# Redesigning a minibinder for a DNA-binding protein, one swap at a time

The target, a DNA-binding protein (possibly one domain of it): MEDYAHILDYLPQGLPTERGFRKEPVAYALGSTELKLFELVPKPGVIISPGEVVYIGKDMDKRDKILHVKRRVGFEELNAGSQNELPFVILEVVKENEDLYVKFFNESEAITTRYHVLELLPGLGKKTMLAILDERKKGPFKSFADIAARLPTFKHPEKVVAKRIELELADPAQKYRVFVSR

The starting 73-residue minibinder: SLRPLTEEEFAEKYREYEEKSKEIFEEYRSLSRSSSSGFGSDFGSEESRELRERFRQLRREFHKVYLQYLRSQ

Predicted starting complex, target first:
Amino acid sequence: MEDYAHILDYLPQGLPTERGFRKEPVAYALGSTELKLFELVPKPGVIISPGEVVYIGKDMDKRDKILHVKRRVGFEELNAGSQNELPFVILEVVKENEDLYVKFFNESEAITTRYHVLELLPGLGKKTMLAILDERKKGPFKSFADIAARLPTFKHPEKVVAKRIELELADPAQKYRVFVSR
Amino acid sequence: SLRPLTEEEFAEKYREYEEKSKEIFEEYRSLSRSSSSGFGSDFGSEESRELRERFRQLRREFHKVYLQYLRSQ
């Protein structure tokens, strides 16, 4: 269960109907750890901004802005505003959880004898994958900046991770889910 | 205008926001599909940054409409 989520968009009138907006307010959000997409019900009268972090966990005293989590949604169920915001919120989440993703680079393993999980990262081929594996033998990576400093051809590991997350959220046919929880 | 917005006026503004947002997202998807580079070519490109800024400006303008509507409630 995720405790925190980043707001993608806020619909103070709720979802559209043929006669306007006659439903309760709704917000779309990305879970900060499990990377699930949610439809949220905001409390009446609150001000919610895109990118804002809200509490959605079980401690009701911390529920400042969210009445409840309505359901998990897929990418195609997001409104256009949420879809536009998602790539940027993903990058923010990746940066805020740097240790988790640095741990991925340090501990990732082969999927098969011929295919490494690192190769699922967009544009990361066998040459770079082998360079990562060789470099981490010299000592664990300490940060995204450390990865970039030690691997001259891999300047923005946080952006590459963010792009993979975007792919996993947008394409339900992905065979492997590296970051987005089932 | 600082006058109250009707529900119908707000709904019209939301539909405009949604349509323009869809146009920006379609441009973003087109840019992503045309990229042949593996590392950061879509992220940090001047075109990608311009699309993000257009969307953020659109959202800021809509947020003012939203606040005006909230004051009407």
């Amino acid at each position: 269960m995720e405790d925190y989520a980043h707001i993608l968009d806020y619909l103070p009138q709720g979802l559209p109907t043929e006669r306007g907006f006659r439903k309760e307010p709704v917000a779309y959000a990305l879970g900060s750890t499990e990377l699930k997409l949610f439809e949220l019900v905001p409390k009446p009268g609150v001000i919610i901004s895109p990118g804002e972090v809200v509490y959605i966990g079980k401690d009701m005293d911390k529920r400042d802005k969210i009445l409840h989590v309505k359901r998990r949604v897929g990418f195609e169920e997001l409104n256009a505003g949420s879809q536009n915001e998602l790539p940027f919120v993903i990058l923010e989440v990746v940066k805020e959880n740097e240790d988790l993703y640095v741990k991925f680079f340090n501990e990732s393993e082969a999927i098969t004898t011929r295919y490494h999980v690192l190769e699922l990262l967009p544009g990361l081929g066998k040459k770079t994958m082998l360079a990562i594996l060789d470099e981490r033998k010299k000592g664990p990576f300490k940060s995204f900046a450390d990865i970039a400093a030690r691997l001259p051809t891999f300047k923005h590991p946080e952006k590459v991770v963010a792009k993979r997350i975007e792919l996993e959220l947008a394409d339900p046919a992905q065979k492997y889910r590296v970051f987005v929880s089932r | 205008s600082l006058r109250p917005l009707t529900e119908e006026e707000f709904a019209e503004k939301y539909r405009e926001y949604e349509e323009k947002s869809k146009e920006i997202f379609e441009e973003y998807r087109s840019l992503s599909r045309s990229s042949s580079s593996g590392f950061g070519s879509d992220f940090g490109s001047e075109e990608s940054r311009e699309l993000r800024e257009r969307f953020r400006q659109l959202r800021r303008e809509f947020h003012k409409v939203y606040l005006q509507y909230l004051r009407s409630q």

The binder's two helices meet a target helix carrying Ala80, Asn84, Glu85 and Phe88, and extend to a target loop around Gln13 and Phe21. The binder's connecting loop lies near the target's Lys159, Val160 and Lys163.

All structures and binding changes here are computational predictions, not experimental observations. Each variant makes one swap in the parent, the best design so far.

## Phe43 to Tyr

Swapping the binder's Phe43 to Tyr leaves predicted affinity about the same. In the loop, Phe rests against the target's Lys159 and Lys163. Tyr keeps the Lys159 contact and trades the other for a hydrogen bond to target Glu166, apparently an even exchange. The parent keeps Phe.

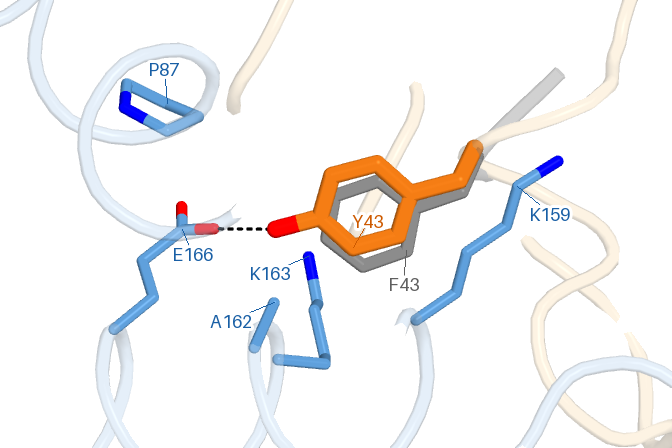
Phe43 to Tyr, with the old side chain in gray, the new one in orange and target residues, including Lys159, Lys163 and Glu166, in blue. Here and below, any dashes link polar atoms that lie close in one sampled model; the text goes by what most predictions agree on, which may be fewer bonds.

## Glu7 to Gln

Glu7 to Gln, in the binder's first helix, ranks level with the parent and is not kept. Here Glu only grazes the target's Gln13, Gly20 and Phe21. The neutral amide forms a hydrogen bond to Gln13, which may offer little over bonding with water.

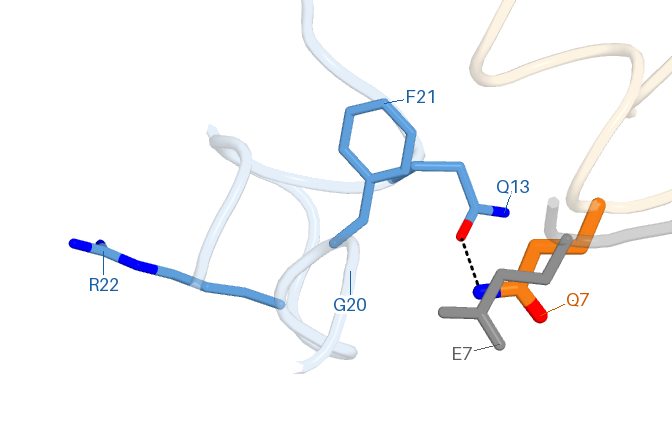
Glu7 to Gln beside target Gln13, Gly20 and Phe21.

## Arg49 to Tyr

Arg49 to Tyr, in the second helix, is predicted to improve binding. Arg has no lasting contact with the target, whereas Tyr settles against its Phe88. Farther away, binder Glu7 gains contact with target Gly20. The pairing of aromatic rings probably helps by covering nonpolar surface, and this variant becomes the parent.

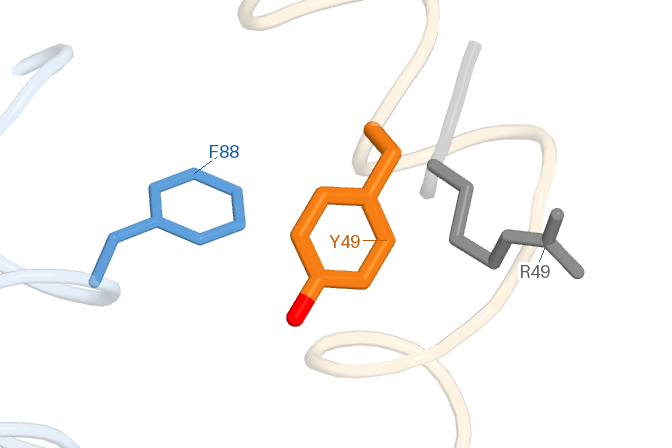
Arg49 to Tyr beside target Phe88.

## Ala11 to Glu

With Ala11 to Glu, predicted affinity falls. Both side chains reach from the first helix to the target's Phe21, but binder Glu7 loses its hold on target Gly20 and Phe21, and binder Tyr49 leaves target Phe88. A larger, charged group may sit poorly beside Phe21's ring and disturb the fit. Ala stays.

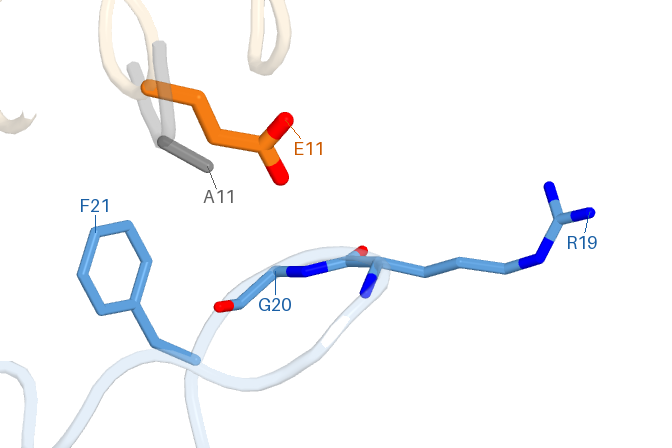
Ala11 to Glu near target Arg19, Gly20 and Phe21.

## Lys22 to Glu

Lys22 to Glu ranks far worse and is dropped. This first-helix Lys only brushes the target's Ala80, yet the variant cannot be placed on the target with confidence. Reversing the charge might upset the electrostatics or the helix itself, but the contacts offer no explanation.

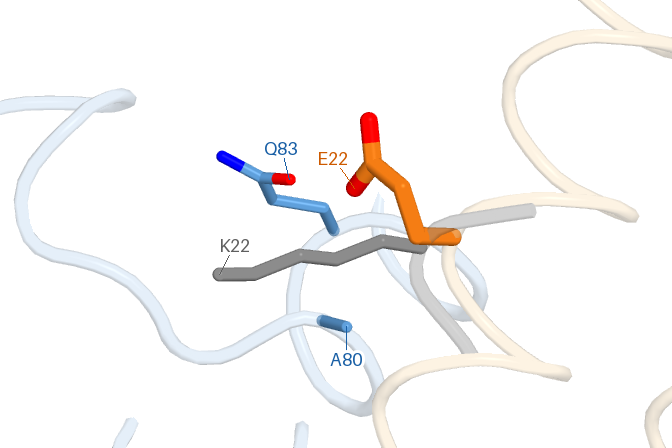
Lys22 to Glu near target Ala80 and Gln83.

## Ser21 to Gln

Predicted affinity rises sharply with Ser21 to Gln. In the first helix, Ser touches the target's Ala80 and shares a backbone hydrogen bond with its Asn84. Gln preserves both and adds another hydrogen bond to Asn84, while binder Phe55 shifts from target Gly81 to Phe88. The longer amide probably reaches a partner that Ser cannot. Gln21 joins Tyr49 in the parent.

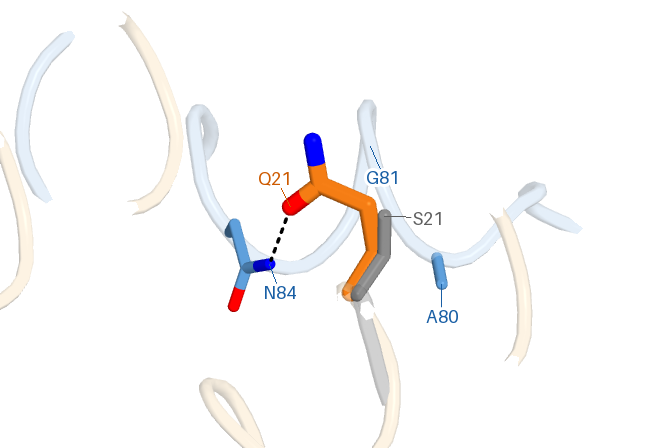
Ser21 to Gln with target Ala80, Gly81 and Asn84.

## Glu7 to Arg

The calculation disfavors Glu7 to Arg. In the current parent, Glu touches target Gly20, hydrogen-bonds to the backbone of Phe21 and forms a salt bridge with Lys23. Arg gives these up and puts a positive charge near that lysine. Since neutral Gln was tolerated in an earlier parent, repulsion may matter more than the missing acid. Glu is retained.

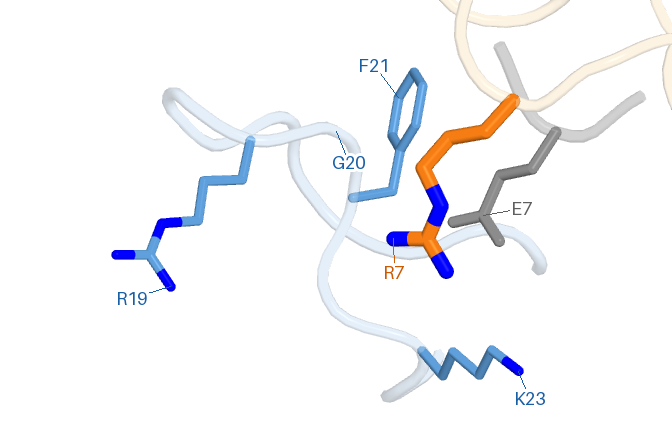
Glu7 to Arg near target Gly20, Phe21 and Lys23.

## Phe55 to Asp

The modelled interface deteriorates with Phe55 to Asp. The second-helix ring lies across the target's Asn84, Glu85 and Phe88. Asp hydrogen-bonds to Asn84 but loses Phe88 and brings its negative charge close to Glu85. Binder Gln21 also loses its extra bond to Asn84. Lost packing and repulsion likely outweigh the new polar contacts, and Phe stays.

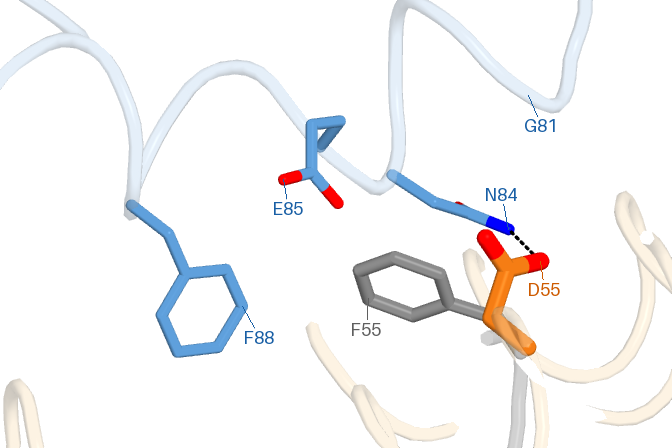
Phe55 to Asp with target Asn84, Glu85 and Phe88.

## Gln21 to Gly

Gln21 to Gly is predicted to impair binding. The backbone hydrogen bond with target Asn84 survives, but the additional bond and the packing against target Ala80 disappear, and other first-helix contacts rearrange. This supports a role for the Gln side chain, though Gly may also loosen the helix. The parent keeps Gln.

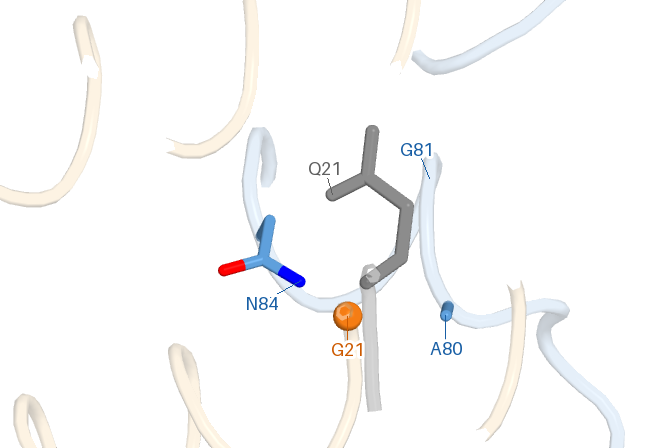
Gln21 to Gly with target Ala80, Gly81 and Asn84.

## Gly44 to Phe

Gly44 to Phe, in the binder's loop, is favored by the calculation. Gly scarcely reaches the target's Lys159. Phe nestles among target Pro87, Phe88, Leu91, Lys159, Ala162 and Lys163, while its neighbor Phe43 gains contact with target Pro122 and Val160. The ring appears to fill a vacant hydrophobic pocket, partly lined by the lysines' hydrocarbon stems. Phe44 is carried forward.

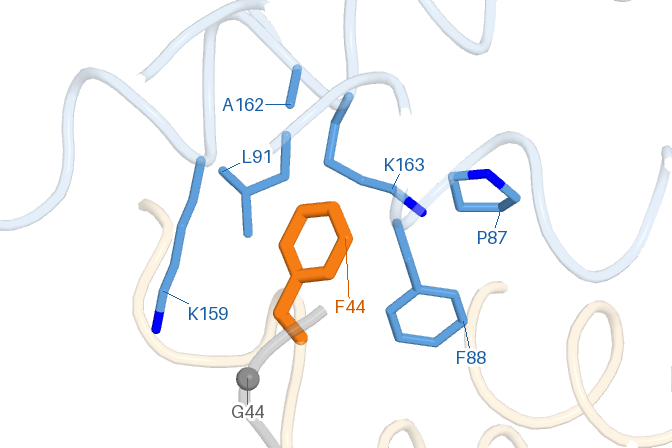
Gly44 to Phe among target Pro87, Phe88, Leu91, Lys159, Ala162 and Lys163.

## Arg59 to Trp

Arg59 to Trp ranks worse than the parent. From the second helix, Arg forms salt bridges with the target's Asp9 and Glu85. Trp hydrogen-bonds to Asp9 and lies against target Ser49 and Pro50, but has no charge to offer. This acidic spot seems better served by a cation, and Arg remains.

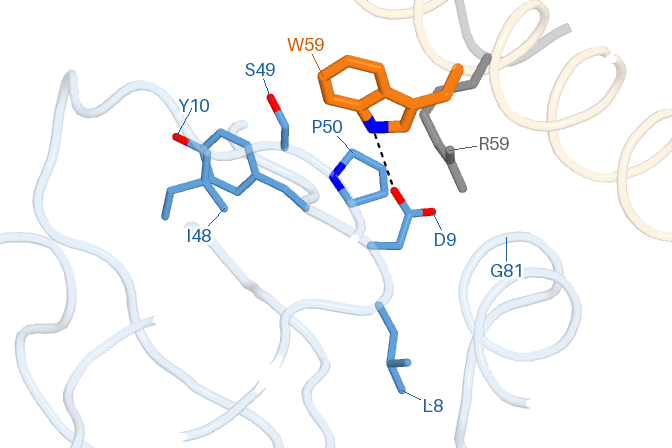
Arg59 to Trp near target Asp9, Ser49 and Pro50.

## Ser36 to Ile

Predicted affinity hardly moves with Ser36 to Ile. This loop Ser has no stable target partner, and Ile merely skims the target's Gly123. A hydrophobic group presumably gains little with so little surface to cover. The swap is not adopted.

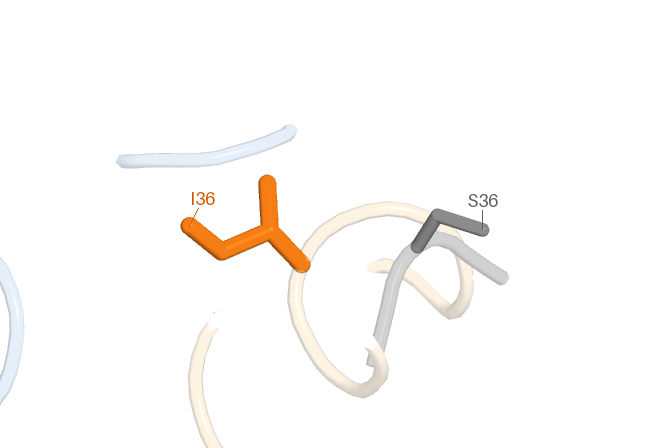
Ser36 to Ile, with no target residue close enough to draw.

## Phe44 to Glu

Changing Phe44 to Glu lowers predicted affinity. Glu forms a salt bridge with target Lys159 but abandons the rest of the pocket, and binder Phe43 and Tyr49 lose packing too. Together with the Gly comparison, this suggests that nonpolar bulk is worth more here than a charge pair. Phe stays.

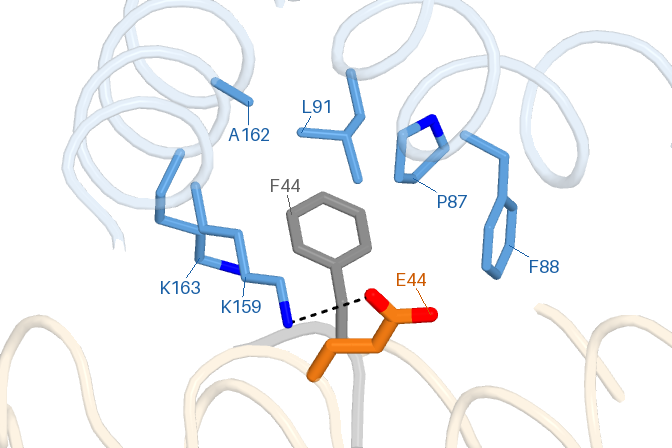
Phe44 to Glu among target Phe88, Leu91, Lys159 and Lys163.

## Phe25 to Asp

Phe25 to Asp is disfavored by the calculation and set aside. The first-helix ring presses against the target's Phe75, Gln83 and Asn84, whereas Asp offers only a hydrogen bond to Asn84. The binder shifts on the target, and its Glu7 and Ala11 lose contacts around target Phe21. The ring may therefore help seat the whole helix.

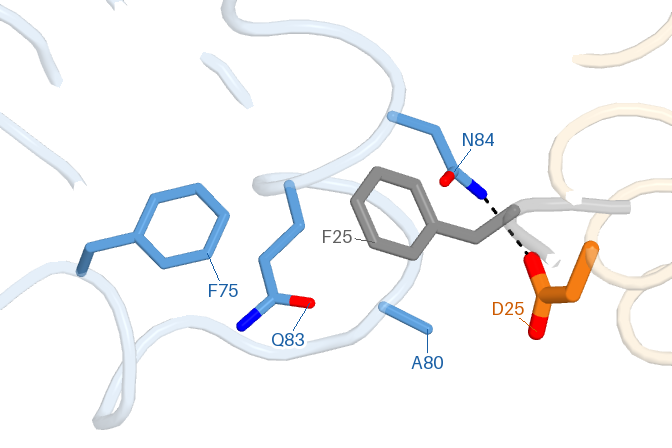
Phe25 to Asp with target Phe75, Gln83 and Asn84.

## Phe43 to Leu

Phe43 to Leu ranks about the same, leaving the parent unchanged. Leu loses target Pro122 but still meets Lys159, Val160 and Lys163. With Tyr also tolerated earlier, this loop position seems to accept various large, mostly nonpolar side chains.

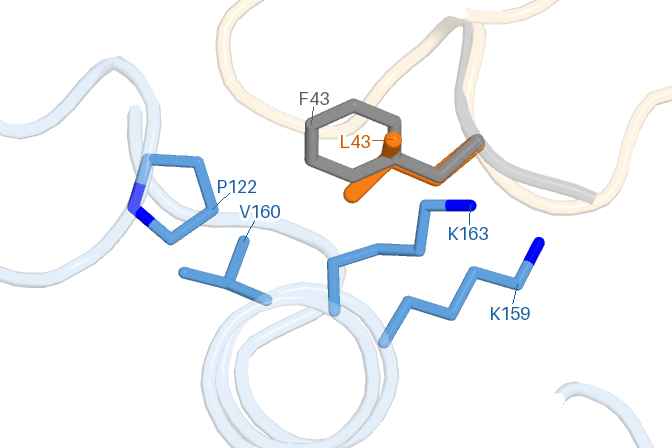
Phe43 to Leu with target Pro122, Lys159, Val160 and Lys163.

## Glu12 to Ala

The calculation is essentially indifferent to Glu12 to Ala. Neither side chain makes a persistent target contact from this first-helix position, which probably explains the result. Glu stays.

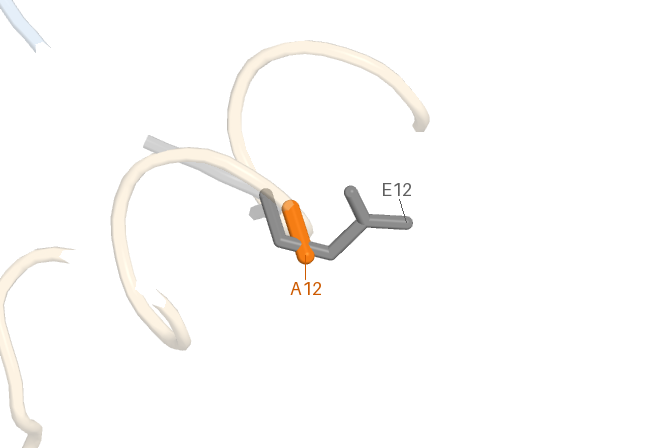
Glu12 to Ala, with no target residue near enough to show.

## Phe25 to Tyr

Predicted binding holds steady with Phe25 to Tyr. Tyr retains the packing against target Phe75 and Gln83 and the backbone hydrogen bond with Asn84, though it no longer packs against that residue. Given the Asp result, the ring seems to be what counts, with no net benefit from the hydroxyl. The parent keeps Phe.

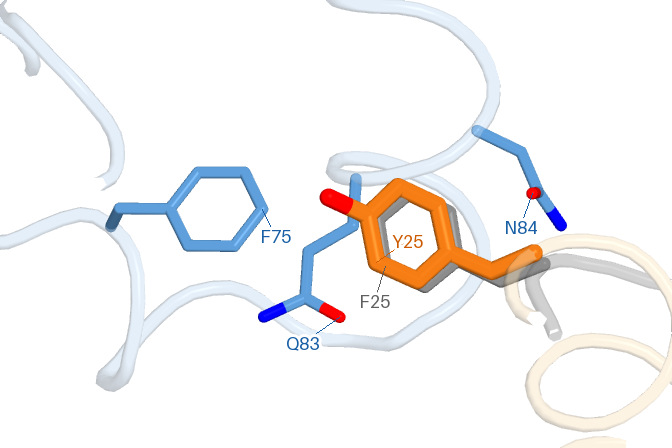
Phe25 to Tyr with target Phe75, Gln83 and Asn84.

## The final design

The best design combines Arg49 to Tyr, Ser21 to Gln and Gly44 to Phe. It ranks far better than the start, and its interface is predicted with confidence.

Its sequence: SLRPLTEEEFAEKYREYEEKQKEIFEEYRSLSRSSSSGFGSDFFSEESYELRERFRQLRREFHKVYLQYLRSQ

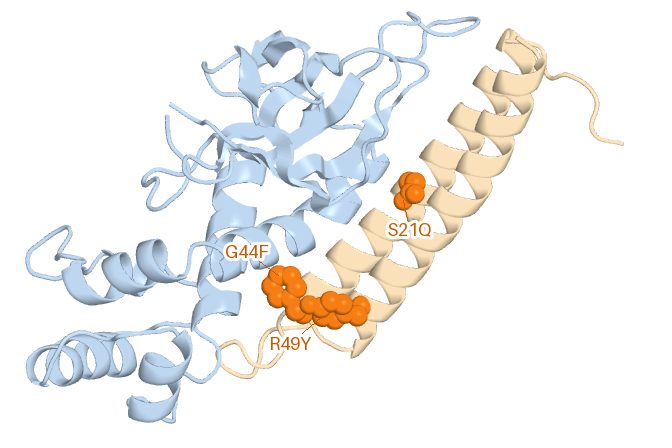
The final complex, with the target in pale blue, the binder in pale orange and the changed side chains, Gln21, Phe44 and Tyr49, as orange spheres.

## What this target wants

The predictions favor aromatic packing around the target's Phe88, supplied by binder Phe44, Tyr49 and Phe55, and a Phe or Tyr at binder position 25 against target Phe75. Binder position 43 is more forgiving, accepting Phe, Tyr or Leu. Binder Tyr28 and Phe39 also sit in the modelled interface, but no swap tests them.

Among polar residues, the calculation prefers Gln at binder position 21 to reach target Asn84, and Arg at 59 to pair with target Asp9 and Glu85.

It disfavors acids at binder packing positions 11, 25, 44 and 55, even when they add a hydrogen bond or salt bridge. It also argues against Gly at 21, Arg at 7 near target Lys23 and, strongly but for unclear reasons, Glu at 22. The swaps at binder positions 12 and 36, which have little or no reach to the target, bring no predicted gain.